# Editing an antibody against a response regulatory domain

The target is a response regulatory domain-containing protein from the Bacteroidota/Chlorobiota group.

Target sequence: MKKLLIVDDEKDYLNSLVVSLRKKFDITFATNYSSALGELQKGVDIALIDIRLVKNDEKNIDGLKILEWIKMNKPEISAFIMSSYTEFSYAEHALNLGAKHFFKKPIDIISLTAILQEKG

The site is mostly helical, running from Tyr33 to Gln41 and Ile61 to Asn73, with His93, Leu97 and loop residues including Lys59.

Starting antibody Fv: VH: QVQLQQPGAELVKPGASVKLSCKASGYTFTQFPIHWVKQRPGHGLEWIGEIWPRFDNDNYNEKIQKKATLTADKSSSTAFMQLSSLTSEDSAVYYCARLNLAAGLDVWGAGTTVTVSS VL: DILLTQSPAILSVSPGERVSFSCRASQSVDTMLHWYQQRTNGSPRLLIKYATQSVSGIPSRFSGSGSGTDFTLSINSVESEDIANYYCQQFYSDGWTFGSGTKLEIK

A model of the two together, with the target as the first chain:
Amino acid sequence: MKKLLIVDDEKDYLNSLVVSLRKKFDITFATNYSSALGELQKGVDIALIDIRLVKNDEKNIDGLKILEWIKMNKPEISAFIMSSYTEFSYAEHALNLGAKHFFKKPIDIISLTAILQEKG
Amino acid sequence: QVQLQQPGAELVKPGASVKLSCKASGYTFTQFPIHWVKQRPGHGLEWIGEIWPRFDNDNYNEKIQKKATLTADKSSSTAFMQLSSLTSEDSAVYYCARLNLAAGLDVWGAGTTVTVSS
Amino acid sequence: DILLTQSPAILSVSPGERVSFSCRASQSVDTMLHWYQQRTNGSPRLLIKYATQSVSGIPSRFSGSGSGTDFTLSINSVESEDIANYYCQQFYSDGWTFGSGTKLEIK
Repeated sequence: MKKLLIVDDEKDYLNSLVVSLRKKFDITFATNYSSALGELQKGVDIALIDIRLVKNDEKNIDGLKILEWIKMNKPEISAFIMSSYTEFSYAEHALNLGAKHFFKKPIDIISLTAILQEKG
Repeated sequence: QVQLQQPGAELVKPGASVKLSCKASGYTFTQFPIHWVKQRPGHGLEWIGEIWPRFDNDNYNEKIQKKATLTADKSSSTAFMQLSSLTSEDSAVYYCARLNLAAGLDVWGAGTTVTVSS
Repeated sequence: DILLTQSPAILSVSPGERVSFSCRASQSVDTMLHWYQQRTNGSPRLLIKYATQSVSGIPSRFSGSGSGTDFTLSINSVESEDIANYYCQQFYSDGWTFGSGTKLEIK
């Protein structure tokens, strides 16, 4: 089973993703920038990363900074972005940084699993 | 060759503002954030903040944010720091440095010496 | 706000001696710590990345060790060109901090 890192500061949503995906992936998780970098350094195959990782901070783009870290340090990791943001510029930034897919929340779990298995 | 060019000196009066430039060359400006670091004579290094030109995203050390405003001009590949309401405590060398996420602050400018005097 | 304490403030050694610089963090920063050298009238120069990793173009006499809260920079045989200030810097938190610095002097 491939190792999947899920990064999201919303713990209930994160837990629901873990429960839904654990049958297909060996899952690790992080809730913020620094713990995400810690897990990435231990080694993963796939990363699913939320853009905003600080609650109530409309300016926060820590997920995109993690994506850039992956591009620079571990480009072999298959990176995916998820976000509640609807602005096209976030999707363009993510794809230009090498994300394999941008998921708009709320995410259909069947579609998510299939895309992670196909592109991950 | 990767370079960050800074003017050598700025002489300013108390209460005035100054805008310090950091011109990048030898790499794609939008691919790396620029960090700013203050050093008073005989003192260590103090992080001021960062600008990410790709995202037009700026962040500051909370202790000094009220002095500095960071911007970037993508067309000229130049980062700027404006310092306002200057006092003698703002007399320092101000460095810009490029962040390489694989390595750290791997390229530094030569620094701009700001002297605040009447 | 993560405080980095460097000790001692001044190291005075003879050429050829081994020297070690200490950096202690007020909380764990994992390996998210870099070391910089700054010679008199010079800009800082990156010496060691991610606590322990070598940097291209830096002499092999420089090495780093540690993780968590306790970090060490070492020079295994000090040369006169190594007269400088040495700073640790953490990038674990959004608020980056530098250590207070250790000045290396040659007797």

Numbering is sequential along each chain, and antibody positions are marked heavy or light. All structures and outcomes are computed, and none is confirmed by experiment. Each design is made from, and compared with, the best so far: the incumbent.

## Heavy N57V

Q: Heavy Asn57 in CDR-H2 hydrogen-bonds to target Lys59's backbone and packs against Ile61. Assume N57V is introduced. Is binding predicted to drop?

A: Yes, sharply, and no reliable pose emerges. Valine's side chain cannot hydrogen-bond, a likely cause. The starting design remains the incumbent.

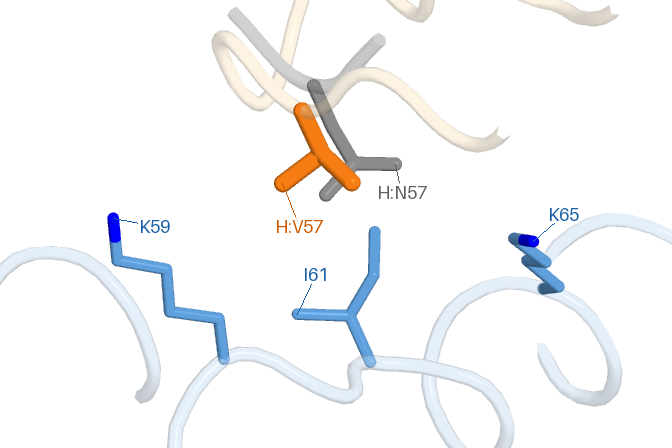
Heavy N57V beside target Lys59, Ile61 and Lys65, with the old side chain gray, the new orange and the target blue. Throughout, dashed lines are the polar contacts of just the one model drawn; the text goes by what most predictions agree on, which may be fewer bonds.

## Heavy R54S + N100D

Q: Heavy Arg54 forms a salt bridge with target Glu68, rests on Leu97 and lies near the like-charged Lys71. Heavy Asn100 grazes target Met72. How would R54S + N100D change the interaction?

A: They are predicted to weaken it greatly, leaving the pose uncertain. Losing the salt bridge may matter, but neither edit is isolated. Both are dropped.

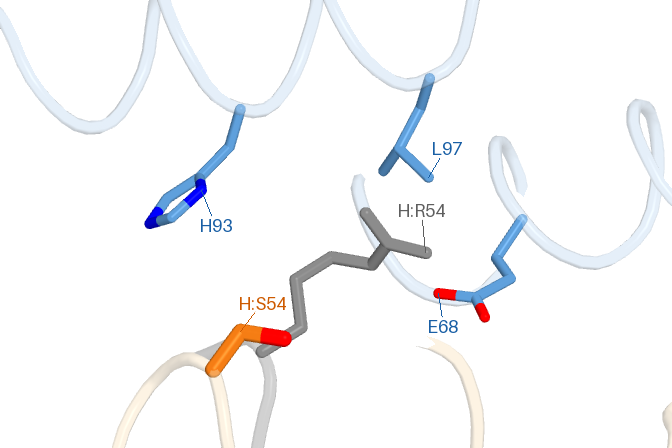
Heavy R54S, overlaid on the earlier pose, with target Glu68, His93 and Leu97.

## Heavy L101V

Q: Heavy Leu101 in CDR-H3 packs against target Glu68, Trp69 and Met72, and its backbone hydrogen-bonds to Asn73. Is L101V affinity-enhancing, affinity-reducing or affinity-neutral?

A: Affinity-reducing, by prediction, so leucine stays. Valine keeps target Glu68 and Trp69 but loses Met72 and Asn73, perhaps because it is shorter and branches nearer the backbone. A new backbone hydrogen bond from light Tyr92 to target Ser34 does not compensate.

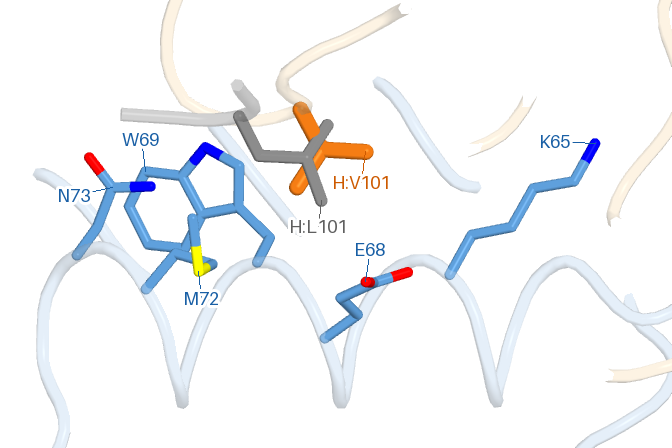
Heavy L101V with target Lys65, Glu68, Trp69, Met72 and Asn73.

## Heavy R54N + D58W

Q: Heavy Arg54 pairs with target Glu68, while heavy Asp58 holds target Lys59 by a salt bridge and a backbone hydrogen bond. With R54N + D58W, is binding predicted to drop?

A: Yes, steeply, with no dependable pose. Neutral replacements remove both charge pairs, which probably explains it. The incumbent stands.

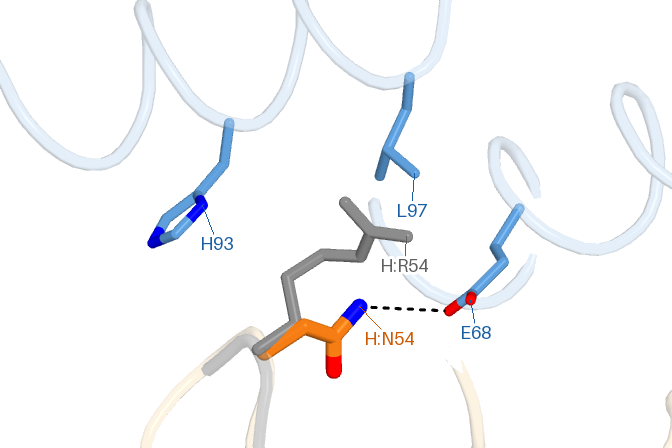
Heavy R54N with target Glu68, His93 and Leu97.

## Heavy R54S + D58L

Q: How would R54S + D58L, replacing those same heavy-chain partners of target Glu68 and Lys59, change the interaction?

A: Modelled binding becomes much weaker and the placement is unresolved, so neither edit is kept. Leucine is smaller than tryptophan, suggesting that lost charge matters more than bulk.

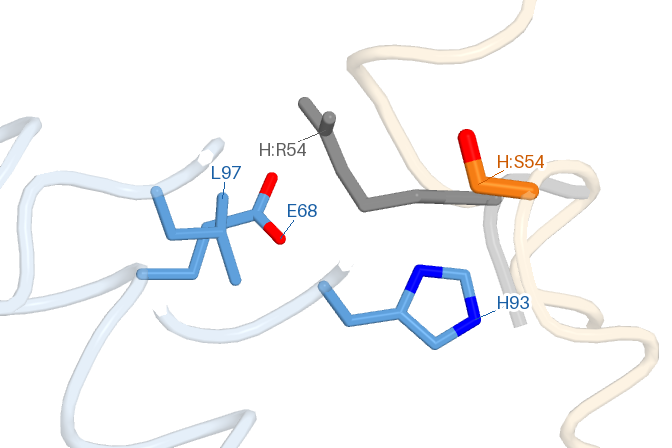
Heavy R54S, superimposed on the earlier pose, with target Glu68, His93 and Leu97.

## Heavy L101I

Q: Heavy Leu101 lies against target Glu68, Trp69 and Met72. How would you categorise L101I, which swaps it for an isomer?

A: Strongly affinity-reducing in the prediction, with no trustworthy pose. Isoleucine, like valine, branches at the beta carbon, which may fit poorly here. The contacts don't explain why it fares worse than valine. Leucine stays.

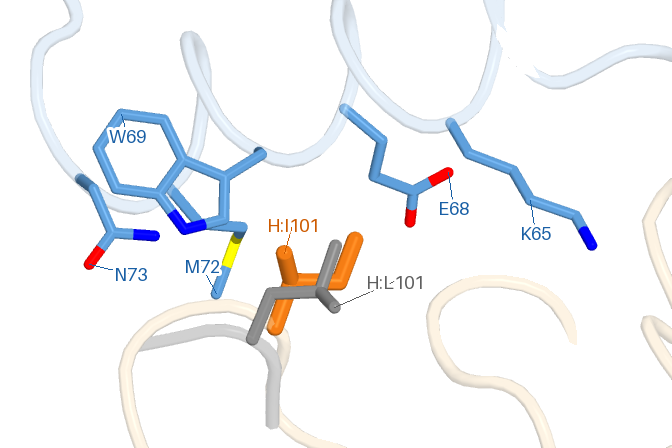
Heavy L101I, overlaid on the earlier pose, with target Lys65, Glu68, Trp69, Met72 and Asn73.

## Heavy F55E + light Y50R

Q: Heavy Phe55 nestles among target Ile61, Leu64, His93 and Leu97, and light Tyr50 hydrogen-bonds to target Trp69. Assume F55E + Y50R. Is binding predicted to drop?

A: Yes, by a wide margin, and the pose is uncertain. Burying a charge in a largely nonpolar patch is probably costly, though the light edit may contribute. Both are discarded.

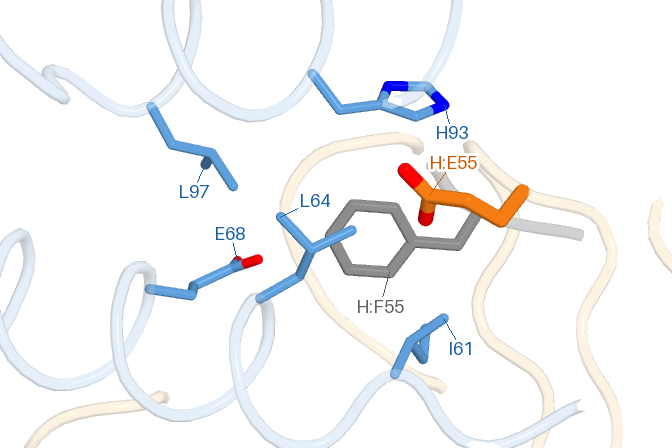
Heavy F55E, placed on the earlier pose, with target Ile61, Leu64, Glu68, His93 and Leu97.

## Heavy N57S + N59D

Q: Heavy Asn57 bonds to target Lys59's backbone, and heavy Asn59 only brushes target Lys59 and Lys65. How would N57S + N59D change the interaction?

A: They are expected to weaken it greatly, so the incumbent holds. Serine still touches target Ile61 but loses the hydrogen bond, perhaps for lack of reach. The aspartate finds no steady partner despite the nearby lysines.

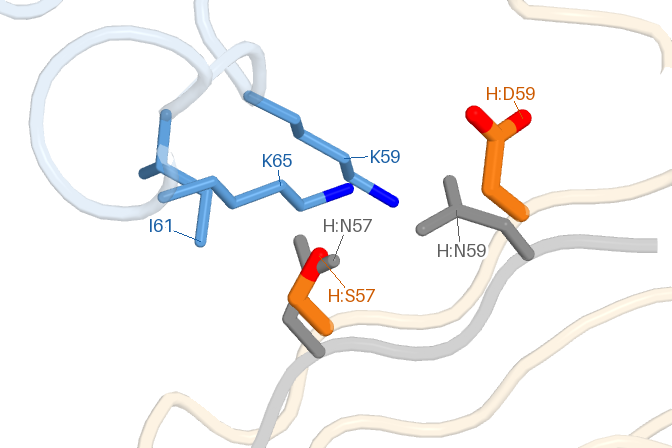
Heavy N57S + N59D with target Lys59, Ile61 and Lys65.

## Heavy R54L + light D94S

Q: Heavy Arg54 pairs with target Glu68, whereas light Asp94 in CDR-L3 sits near the like-charged target Asp62. How would you categorise R54L + D94S?

A: Markedly affinity-reducing, as modelled, without a settled pose. Any relief of repulsion seems outweighed by the lost salt bridge. Neither edit is retained.

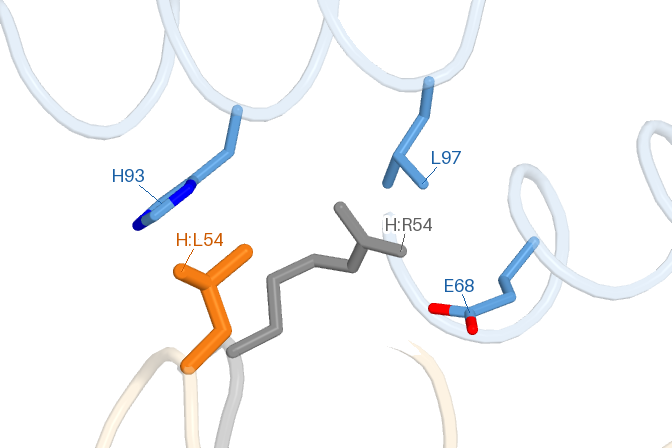
Heavy R54L, overlaid on the earlier pose, with target Glu68, His93 and Leu97.

## Heavy F32H + R54W

Q: Heavy Phe32 in CDR-H1 packs against target Met72, and heavy Arg54 contacts target Glu68 and Leu97. With F32H + R54W, is binding predicted to drop?

A: Yes, severely, and no convincing pose appears. Histidine is a more polar neighbour for methionine, and tryptophan cannot form a salt bridge, so either could be responsible. The incumbent is unchanged.

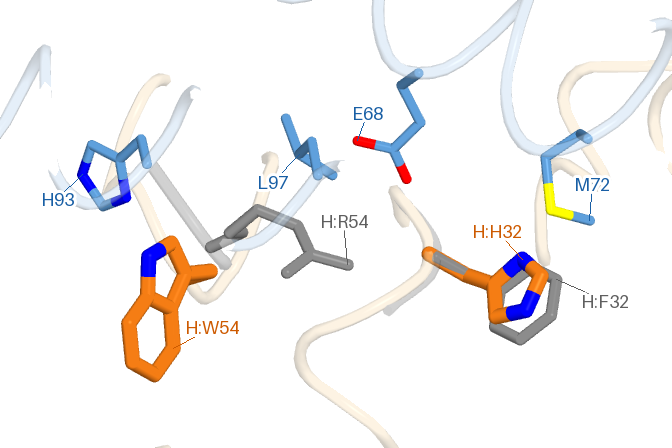
Heavy F32H + R54W, superimposed on the earlier pose, with target Glu68, Met72, His93 and Leu97.

## Light M32L + D94H

Q: Light Met32 in CDR-L1 rests on target Leu37, and light Asp94 lies close to target Asp62. How would M32L + D94H change the interaction?

A: They are predicted to strengthen it, making this the new incumbent. Leucine packs against target Ser34 as well as Leu37, and histidine replaces a charge repulsion with a hydrogen bond to Asp62. Both plausibly help, but their shares are unknown.

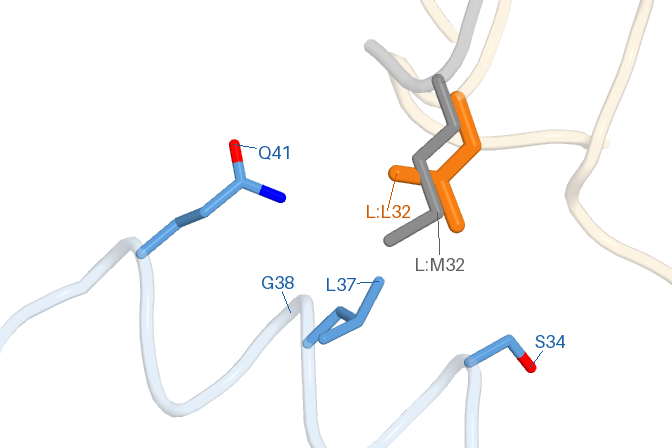
Light M32L with target Ser34, Leu37, Gly38 and Gln41.

## Heavy N57V with the edited light chain

Q: Heavy Asn57 still bonds to target Lys59's backbone and touches Ile61. How would you categorise N57V in this incumbent?

A: Affinity-reducing, by prediction, and it is dropped. Valine keeps target Ile61, and light Tyr50 gains packing against target Gln41, but the bond to Lys59 is gone. That supports the inference that asparagine's amide matters.

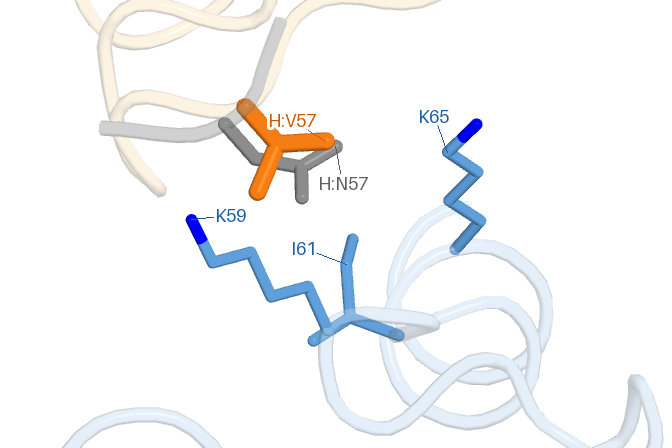
Heavy N57V with target Lys59, Ile61 and Lys65.

## Light T31N

Q: Light Thr31 hydrogen-bonds to target Gln41 in the starting design but hardly reaches it in the incumbent. Assume T31N. Is binding predicted to drop?

A: No, it is predicted to rise, and the edit joins the incumbent. Asparagine restores the hydrogen bond, probably because its amide reaches farther than threonine's hydroxyl.

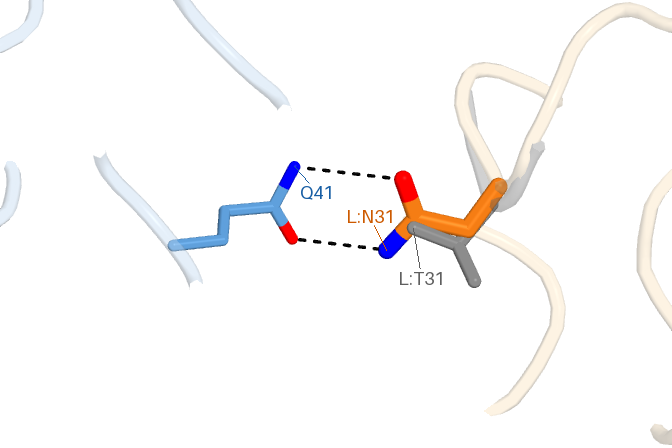
Light T31N with target Gln41.

## Heavy Q31D + F55Y

Q: Heavy Gln31 skims target Glu68, and heavy Phe55 packs against target Ile61, Leu64, His93 and Leu97. How would Q31D + F55Y change the interaction?

A: Computed binding strengthens, and both edits are carried forward. Tyrosine gives up target Leu97, keeps the other three, and adds packing and a hydrogen bond with Glu68. Heavy Arg54 trades target Leu97 for His93 and is no longer near Lys71. The aspartate still barely meets Glu68, so tyrosine is the likelier contributor, though it is not tested alone.

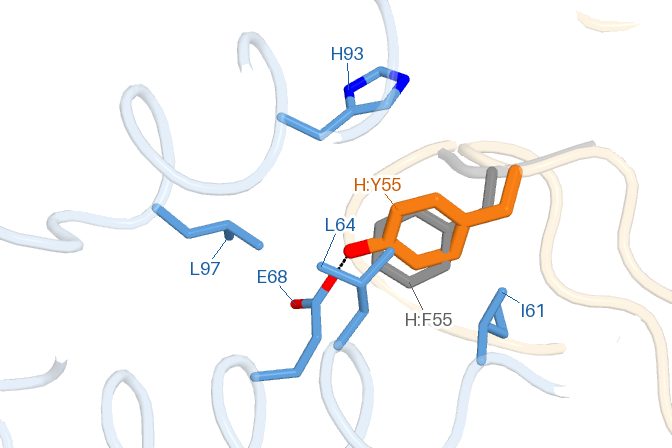
Heavy F55Y with target Ile61, Leu64, Glu68, His93 and Leu97.

## Heavy L101I + light F91L

Q: Heavy Leu101 now packs against target Glu68 and Trp69, keeping its backbone bond to Asn73. Light Phe91 grazes target Leu37. How would you categorise L101I + F91L?

A: Strongly affinity-reducing in the model, with no reliable pose, so both are dropped. L101I alone behaves similarly in the starting design and may suffice to explain this.

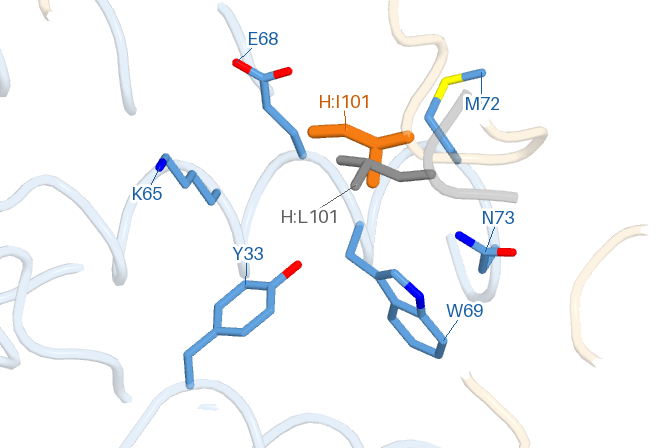
Heavy L101I with target Tyr33, Lys65, Glu68, Trp69, Met72 and Asn73.

## What this target wants from a binder

The best design carries heavy Q31D + F55Y and light T31N + M32L + D94H. It is predicted to bind far better than the start, with a confidently modelled interface.

Final sequence: VH: QVQLQQPGAELVKPGASVKLSCKASGYTFTDFPIHWVKQRPGHGLEWIGEIWPRYDNDNYNEKIQKKATLTADKSSSTAFMQLSSLTSEDSAVYYCARLNLAAGLDVWGAGTTVTVSS VL: DILLTQSPAILSVSPGERVSFSCRASQSVDNLLHWYQQRTNGSPRLLIKYATQSVSGIPSRFSGSGSGTDFTLSINSVESEDIANYYCQQFYSHGWTFGSGTKLEIK

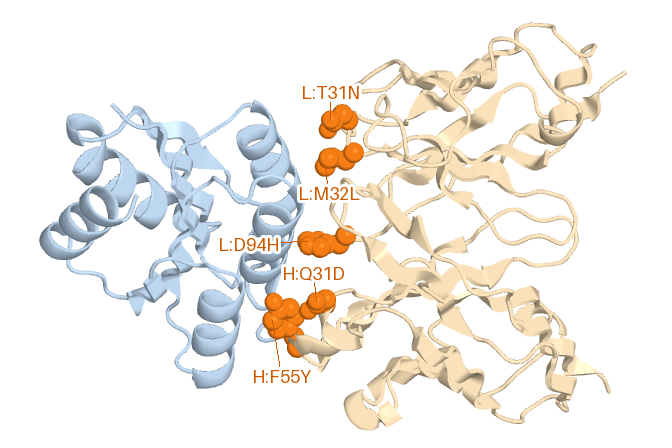
The final complex, target pale blue and antibody pale orange, with side chains that differ from the start as orange spheres.

The predictions favor a heavy chain with complementary charges: Arg54 for target Glu68, Asp58 for target Lys59 and the unedited Glu50 for target Lys65. They favor aromatics at heavy 32, 52 and 55, with Tyr55 both covering target Ile61 and Leu64 and bonding to Glu68. Heavy 57 suits asparagine, which reaches the target backbone, and heavy 101 suits leucine against target Trp69.

On the light chain, they favor hydrogen-bonding side chains at Asn31, Tyr50 and His94, facing target Gln41, Trp69 and Asp62 respectively, with Leu32 and Tyr92 packing around target Ser34.

They disfavor beta-branched residues at heavy 101 and losing the amide at heavy 57. Judging only from paired edits, also avoid neutralising heavy 54 or 58, putting an acid at heavy 55, or leaving one at light 94.